Biochemist: A binder for the bacterial enzyme 6-hydroxy-3-succinoylpyridine 3-monooxygenase HspA faces a mixed surface. It has to cover greasy side chains on the target's helices without stranding nearby polar groups away from water.

The target sequence is: MTRVISYIDGFNLYFGLRSKGWRKYYWLDLVALSTSLLKPGQELQAVHYFTTRIRNNRHNSQDIQRQNMYLEALGMRPALSLHFGHYLEKPKQCRKCGATWMDFEEKMTDVNIAVQLLADAFDDRFDTALLVSADSVLTSPVRQVRNRFPLKRIVVAQPPGRHSSELTKAATGFVTVGEDKLRQSQLPPLVARSDGFVLQRPTYWT

The starting minibinder is: QEDDEDWALLLAAILLAQDGDVSEDARQAAAYIALQLLQEGLRDRTKYFQNEDGEVWRFSPSDPADIERFLRRLR

Computed backbone of the complex, before any changes:
Amino acid sequence: MTRVISYIDGFNLYFGLRSKGWRKYYWLDLVALSTSLLKPGQELQAVHYFTTRIRNNRHNSQDIQRQNMYLEALGMRPALSLHFGHYLEKPKQCRKCGATWMDFEEKMTDVNIAVQLLADAFDDRFDTALLVSADSVLTSPVRQVRNRFPLKRIVVAQPPGRHSSELTKAATGFVTVGEDKLRQSQLPPLVARSDGFVLQRPTYWT
Amino acid sequence: QEDDEDWALLLAAILLAQDGDVSEDARQAAAYIALQLLQEGLRDRTKYFQNEDGEVWRFSPSDPADIERFLRRLR
């Protein structure tokens, strides 16, 4: 029995689905998806989902509600842990005039993934890490795990339409997440809470 | 690019080196990784960030005071 932990880069996965026009697959059961990517003899120990909350911009209340419904439905899966990133503000400086300004870079998701991956490797919580992302920023963390723990494997599952040659070269192996896996790994359209309220797949995601 | 991936690893290593929820061996290994990145030249790369109060902070990995301030501000 080989222990597997899944690490899901929510932004990278979302942009992959969005780039294909596949909002019909947004109601995704990430535990089922991760399980579908395992080989015989592997057992899924945990799924870590790294994402950010949609920022309120006055006119996106339906997007926020759809995300909240999804996150609540997904969070009912016992094996899944939610990890929210923060925006890390980065001042930028004009090389010509020296003026500075602020830009928002979402980097805490990448750092949170690296922290969890390294912590789990150091504490020997997996034999194989399944990394659902094609973000090249994760290359150095992946390389470090493999260099320090040469018997552990890291398999990169590239979201649709996403690819990183640097990340896949650093990994033990890679696969592409196919449309059939996404179709087969949807949450039920209706998900009941313990208090009787029913979480419902948004009609916009059909 | 390469800078972004090394920065993610550096920050993760710094956070993990001070994480009370992992083993002492894991903290020491994380500290070693952070030191290696600083020795490999990341120490000469300065990053700026701004907190919610609008203050712009310089972060130089080669300056221990900057590292301490960064960890306080991140929380």

How do they meet?

Structural biologist: Every structure and change in binding here is a computer prediction, not a measurement. The binder's first helix lies along target Val111, Val115 and the stretch from Val137 to Gln144. Its second helix covers target Phe122, while its strands and third helix reach toward target Pro91 and Met108. Each round is compared with the reference, the best design so far.

Biochemist: What does D4I do?

Structural biologist: Binder Asp4, in the first helix, forms a salt bridge with target Lys107. The swap is predicted to destabilize the complex. No reliable pose emerges, but isoleucine cannot pair with a charge, which may explain the loss.

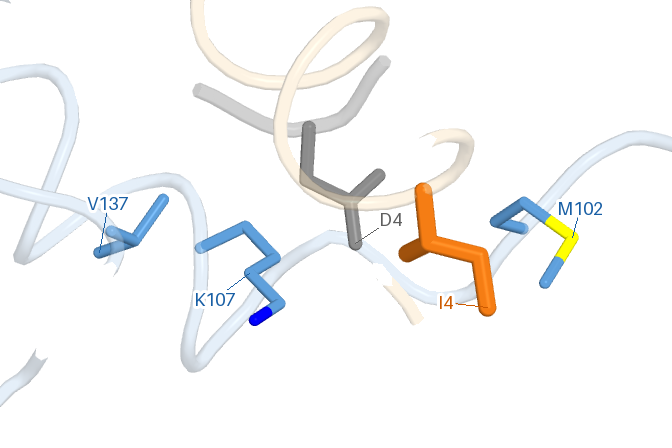
D4I near target Met102, Lys107 and Val137, with the old side chain gray, the new one orange and target residues blue. Throughout, dashed lines are the polar contacts of just the one model drawn; the description keeps to bonds found in a majority of the models.

Biochemist: And A12D, further along that helix?

Structural biologist: Binder Ala12 rests against target Ala114 and Val115. Aspartate comes out behind in the prediction, with its placement uncertain. A carboxylate there would probably have to shed water without finding a polar partner in return.

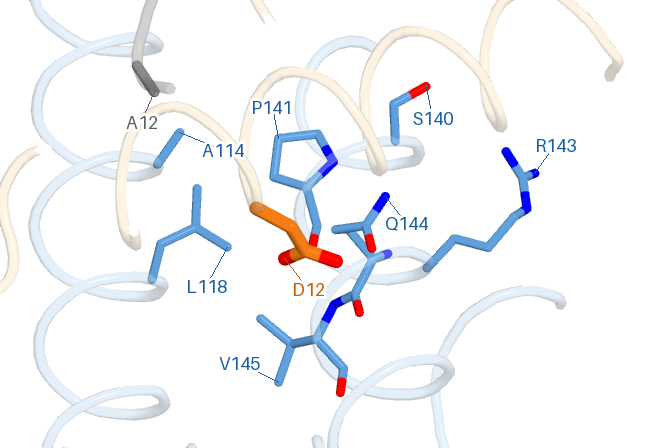
A12D laid onto the earlier pose, near target Ala114, Leu118 and Pro141.

Biochemist: What about I33Y in the second helix?

Structural biologist: Binder Ile33 lies against target Phe122 and Gln144. Tyrosine is predicted to destabilize the complex. Its contacts are unresolved, though the longer, flat side chain may fit poorly where a branched one sat.

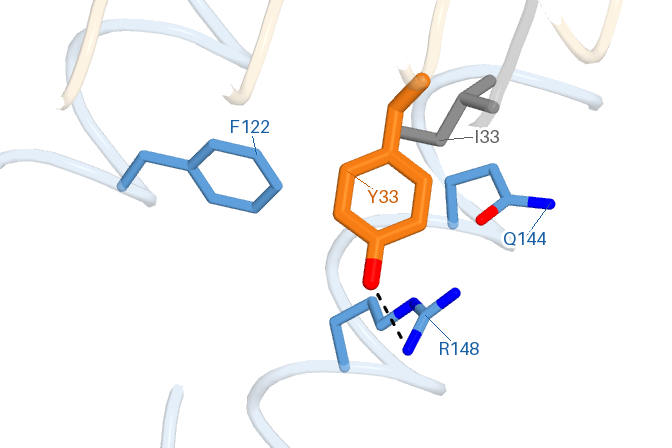
I33Y beside target Phe122, Gln144 and Arg148.

Biochemist: And I33S, at the same position?

Structural biologist: This replaces the same contacts with target Phe122 and Gln144, and it also comes out behind, without a dependable pose. Since a larger and a smaller residue both lose, isoleucine's shape and greasiness probably matter together.

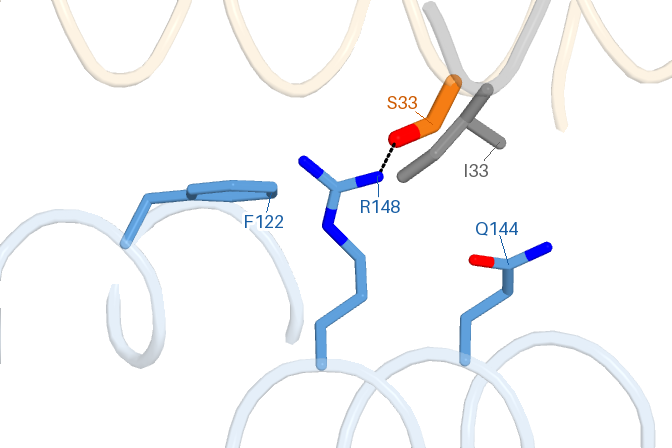
I33S beside target Phe122, Gln144 and Arg148.

Biochemist: How do D4N, A29M, Y48G and N51E fare together?

Structural biologist: Binder Asp4 pairs with target Lys107, and Ala29 meets target Phe122. In the binder's first strand, Tyr48 leans on target Pro91 and Asn51 has no regular partner. The set comes out behind in the prediction, so the starting design remains the reference. The pose is uncertain; a lost charge pair, crowding or a missing ring could each contribute.

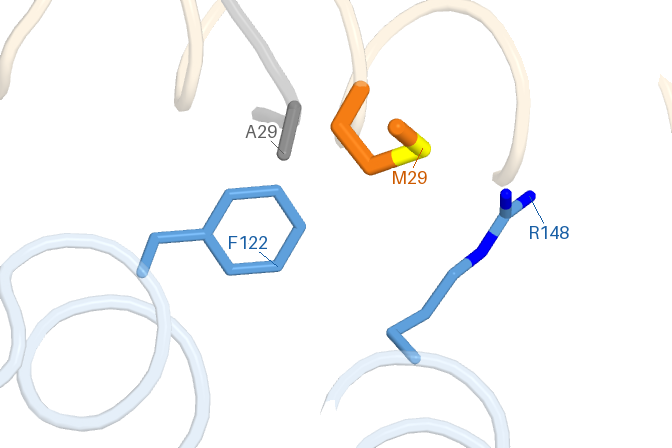
A29M near target Phe122 and Arg148.

Biochemist: What happens with Y32Q?

Structural biologist: Binder Tyr32, in the second helix, makes no lasting contact with the target. The swap is predicted to stabilize the complex and joins the reference. Gln32 only grazes target Arg148, and binder Gln50 loses its packing against target Glu89, so the contacts do not explain the gain.

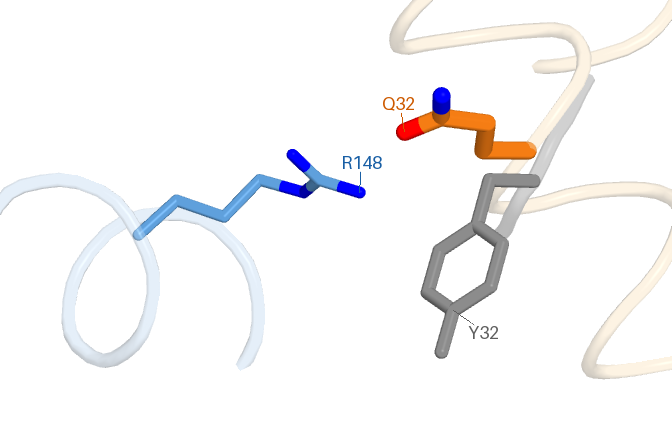
Y32Q beside target Arg148.

Biochemist: Next come E5V, K47V, Q50I and R73Y. What do they replace?

Structural biologist: Binder Glu5, in the first helix, contacts target Val137, Thr139 and Ser140, hydrogen-bonding to that serine, but lies near the like charge of target Glu166. Binder Gln50 skims target Leu88, while binder Lys47 and Arg73 have no steady partners. The variant comes out far behind, with no trustworthy pose. Valine's side chain cannot hydrogen-bond, which is one possible cause among four swaps.

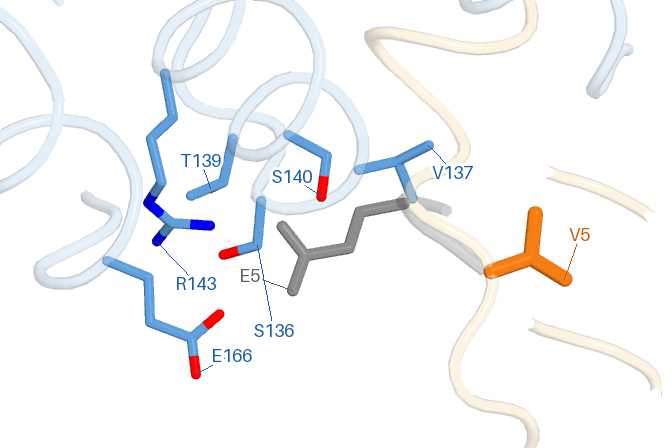
E5V laid onto the earlier pose, near target Val137, Thr139, Ser140 and Glu166.

Biochemist: And E5S by itself?

Structural biologist: It replaces that same glutamate, bonded to target Ser140 and close to target Glu166. Serine is predicted to stabilize the complex greatly and is carried forward. The binder shifts, and its Ser5 hydrogen-bonds to the backbone of target Val137, Thr139 and Ser140, plus the Ser140 side chain. A short, neutral hydroxyl probably nestles closer while removing the repulsion. Elsewhere, binder Asn51 gains packing against target Thr100, and binder Ile33 loses it against target Arg148.

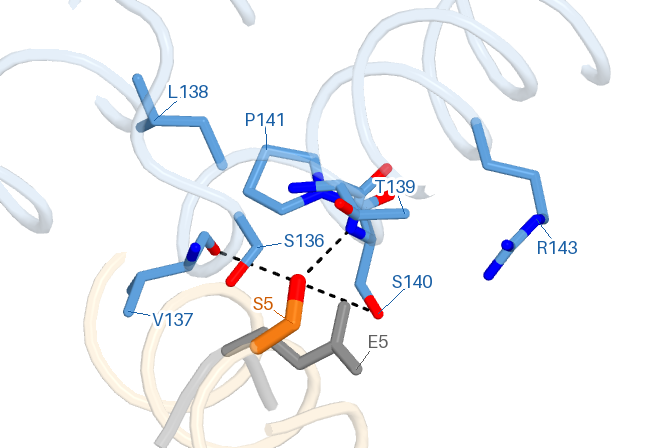
E5S among target Val137, Thr139 and Ser140.

Biochemist: What about L9V, S23L and F49W?

Structural biologist: Binder Leu9, in the first helix, covers target Ser140, Pro141 and Gln144. The binder's loop residue Ser23 hydrogen-bonds to target Asp123, and its strand residue Phe49 meets target Lys107. This round comes out far behind in the prediction. Val9 keeps the same neighbors, Leu23 loses the bond, and Trp49 settles against target Leu88 and Met108. In the shifted pose, binder Ser5 loses a bond to target Ser140 and binder Leu16 leaves target Phe122, so the cost seems spread across the interface.

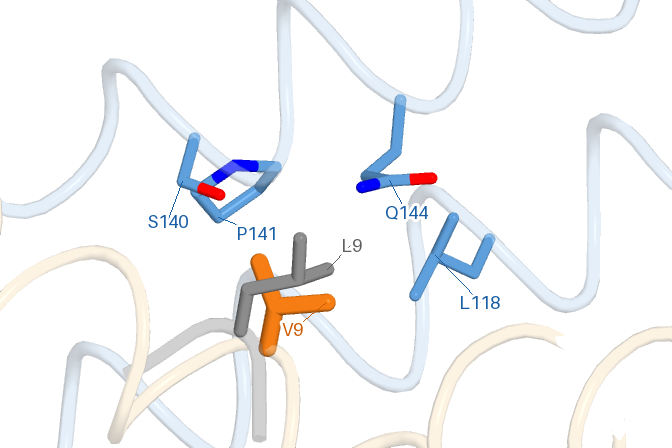
L9V against target Ser140, Pro141 and Gln144.

Biochemist: How about L16A, A26S, N51F and E55K?

Structural biologist: Binder Leu16, in the first helix, touches target Leu118, Ala119 and Phe122, and binder Ala26 shares that ring. On the binder's strands, Asn51 hydrogen-bonds to target Thr100, while Glu55 lies against target Cys94 and Arg95, bonding to the latter's backbone. The set is predicted to destabilize the complex severely, leaving no clear pose. Stripping hydrophobic cover from target Phe122 is a plausible cause, but so is disrupting the strands' polar contacts.

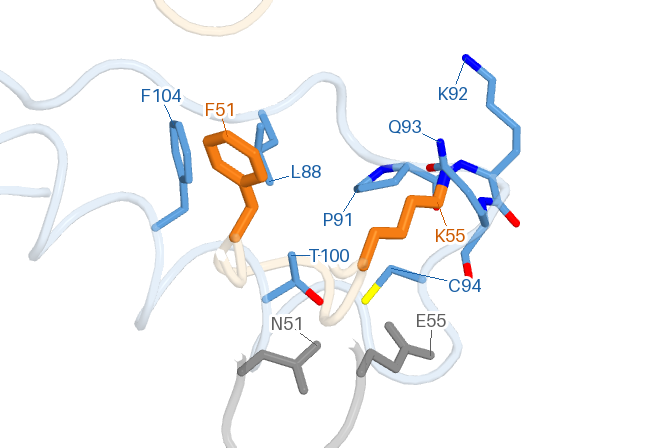
N51F and E55K laid onto the earlier pose, near target Pro91, Cys94 and Thr100.

Biochemist: What do S5R, L9R, Q32Y and R73F give?

Structural biologist: Binder Ser5 holds the hydrogen bonds around target Ser140, with binder Leu9 packed alongside. Binder Gln32 and Arg73 merely brush target Arg148 and His86, respectively. The variant comes out far behind and cannot be placed with confidence. Two long cations probably suit those close quarters poorly, although the round also undoes the helpful Y32Q.

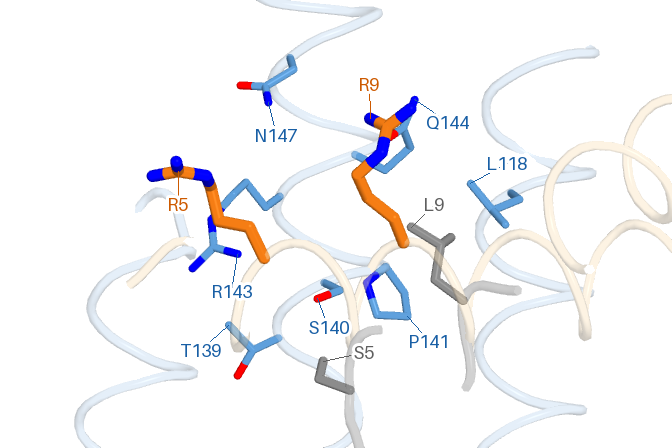
S5R and L9R laid onto the earlier pose, near target Ser140, Pro141, Arg143 and Gln144.

Biochemist: And L9V with S23T and L74E?

Structural biologist: Binder Leu9 sits over target Pro141 and its neighbors, Ser23 bonds to target Asp123, and Leu74, in the third helix, just reaches target Phe104. These swaps are predicted to destabilize the complex. Val9 retains its partners, Thr23 loses the hydrogen bond, and Glu74 finds no steady contact. The pose moves, and binder Ser5 and Leu16 suffer the same losses as in the other L9V round. Both rounds shorten Leu9 and replace Ser23, so either change could be responsible.

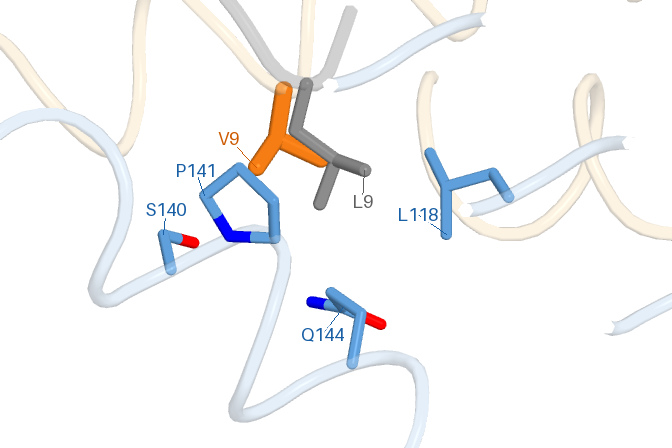
L9V near target Leu118, Ser140, Pro141 and Gln144.

Biochemist: What does A12M do?

Structural biologist: Binder Ala12 still faces target Ala114 and Val115. Methionine comes out far behind in the prediction, with no settled pose. With both a charged and a greasy replacement losing, the likeliest reading is that there is room for little more than a methyl group.

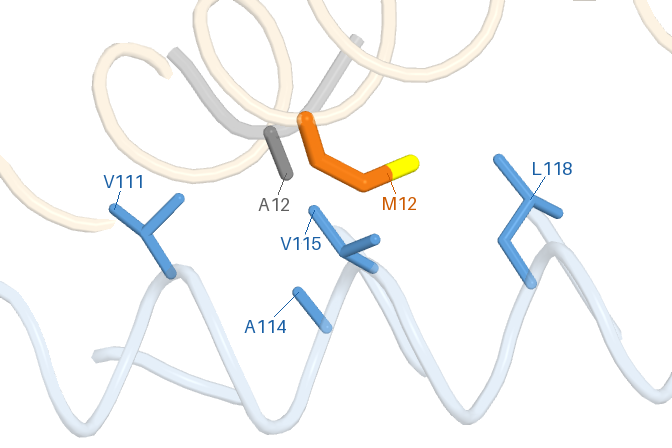
A12M among target Val111, Ala114, Val115 and Leu118.

Biochemist: How do A8V, R73F and L74Y fare?

Structural biologist: All three binder residues make only glancing contacts: Ala8, in the first helix, with target Val111 and Val137, Arg73 with target His86, and Leu74 with target Phe104. The trio is predicted to stabilize the complex and becomes the reference. In a shifted pose, Val8 fits against target Asp110, Val111 and Val137, and Phe73 meets target Leu88. Tyr74 lies against target Met108 and Asn112, hydrogen-bonds to Asn112, and bonds through its own backbone to target His86. Filling loosely occupied space probably helps, though no single swap can take the credit.

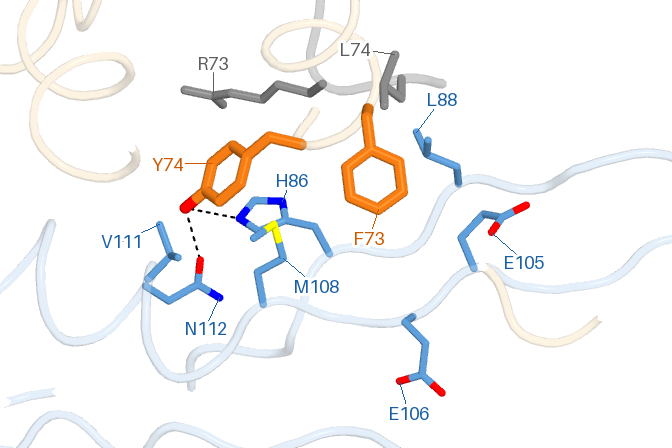
L74Y and R73F near target His86, Leu88, Met108 and Asn112, with the old binder laid onto the new pose.

Biochemist: What about E52D, in a loop?

Structural biologist: Binder Glu52 has no consistent target partner. The prediction is essentially unchanged, so the reference stays. Asp52 forms a salt bridge with target Arg55 but also approaches target Asp103, and the attraction and repulsion may cancel.

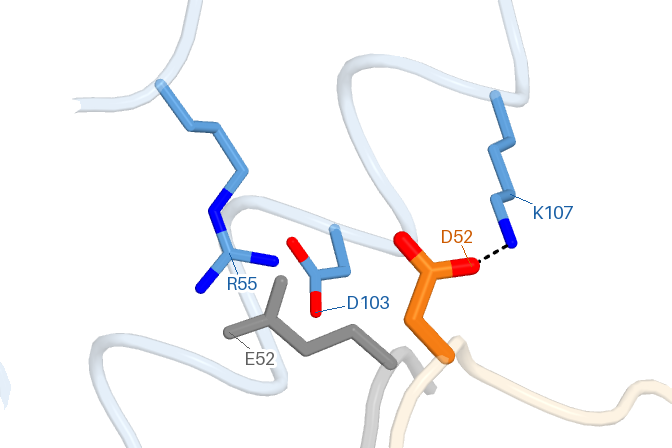
E52D near target Arg55 and Asp103, with the old binder laid onto the new pose.

Biochemist: And A26I?

Structural biologist: Binder Ala26, in the second helix, touches target Phe122. Isoleucine comes out about level and is not kept. It meets the same ring, but the binder moves: its Leu16 trades target Ala119 and Phe122 for Val115, and its Ser23 loses the bond to target Asp123. Those losses may offset any benefit from extra bulk.

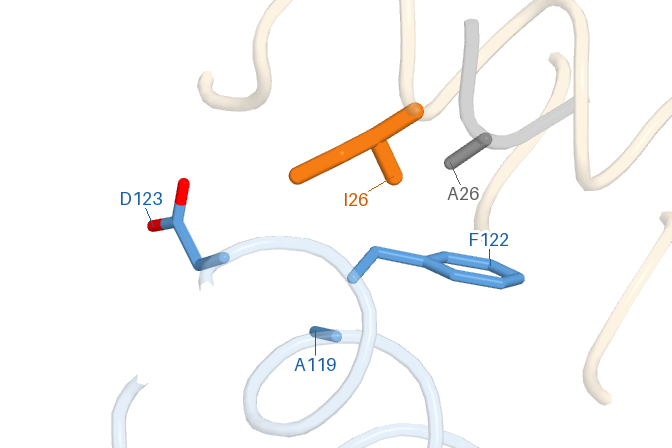
A26I beside target Ala119, Phe122 and Asp123.

Biochemist: What happens with D6E, E52D and F73R?

Structural biologist: Binder Asp6 hydrogen-bonds to target Ser140, Glu52 is unengaged, and Phe73 rests on target Leu88. Predicted stability is about the same, and the reference stands. Glu6 only skims target Ser140, Asp52 has no partner this time, and Arg73 lies against target Glu89. A new salt bridge from binder Asp53 to target Lys90 may compensate, but neither Asp6 nor Phe73 looks indispensable.

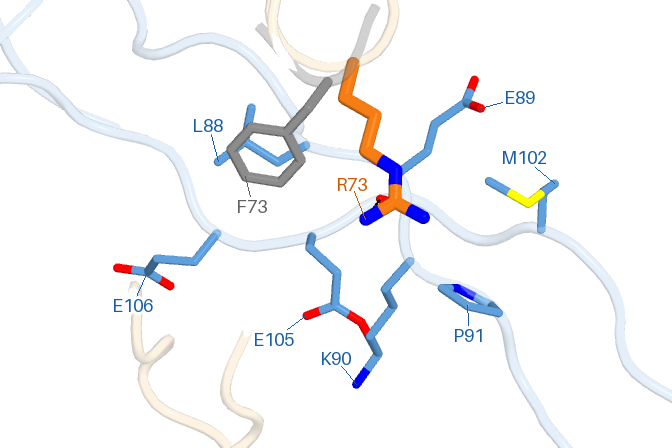
F73R near target Leu88, Glu89 and Lys90.

Biochemist: And A29G, E40G, Y48R and F70Y?

Structural biologist: Binder Ala29 contacts target Phe122, and Phe70, in the third helix, grazes target Met108. Binder Glu40 and Tyr48 have no steady contacts here. The set comes out ahead in the prediction and is carried forward. Gly29 lightly touches target Phe122 and Arg148, Gly40 stays unengaged, Arg48 lies against target Phe104, and Tyr70 brushes target Val111. Binder Ser23 adds a bond from its backbone to target Asp123, and binder Tyr74 gains one to the backbone of target Met108. Those bonds, or arginine's attraction to an aromatic ring, could explain the gain, but the four swaps cannot be separated.

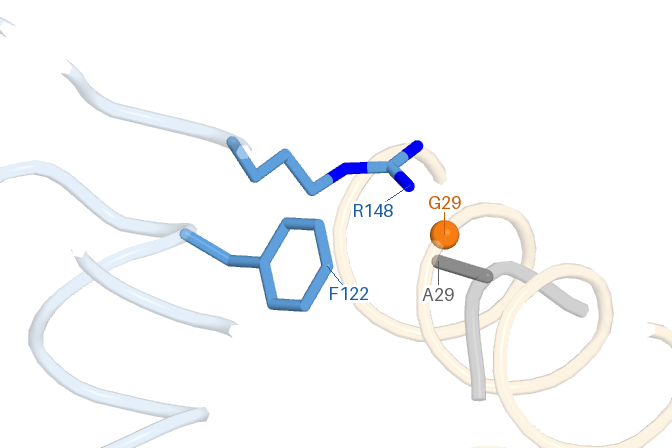
A29G near target Phe122 and Arg148.

Biochemist: Which design is best overall?

Structural biologist: That one, which comes out far ahead of the start and has a confidently predicted interface. It carries E5S, A8V, A29G, Y32Q, E40G, Y48R, F70Y, R73F and L74Y.

Its sequence is: QEDDSDWVLLLAAILLAQDGDVSEDARQGAAQIALQLLQGGLRDRTKRFQNEDGEVWRFSPSDPADIERYLRFYR

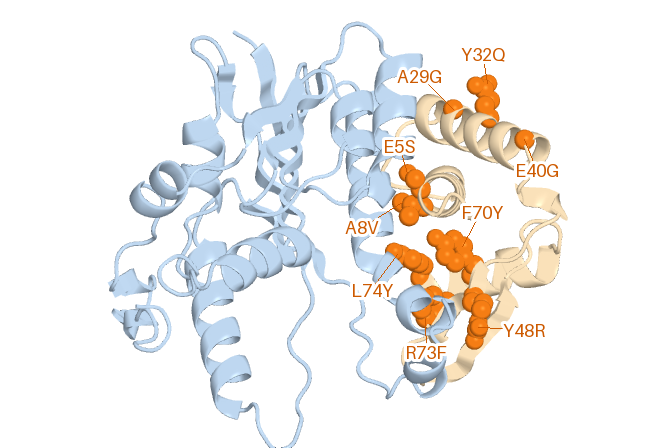
The whole final complex, with the target pale blue, the binder pale orange and side chains that differ from the start as orange spheres.

Biochemist: So what does this target want from a binder?

Structural biologist: The predictions favor a closely fitted first helix, with a small hydroxyl at binder position 5 to bond with the target backbone around Ser140, alanine at 12, and aliphatic side chains at 8, 9, 11, 15 and 16. Around target Phe122, they favor hydrophobic cover from binder Leu16, Ala26 and Ile33, with Ser23 bonding to target Asp123. Glutamine is preferred to tyrosine at binder position 32, where it ends up hydrogen-bonded to target Arg148. Binder Tyr74 and Arg48 extend the interface to target Asn112 and Phe104, though the evidence for them, as for Val8, Leu9, Leu16 and Ser23, comes from combined swaps.

Biochemist: And what should a design avoid?

Structural biologist: The predictions disfavor bulk or charge at binder position 12, tyrosine or serine at 33, a long acidic side chain at 5, and isoleucine in place of Asp4. They also suggest judging each new contact by its surroundings, since a salt bridge beside a like charge, or a larger side chain that displaces its neighbors, may bring no net gain.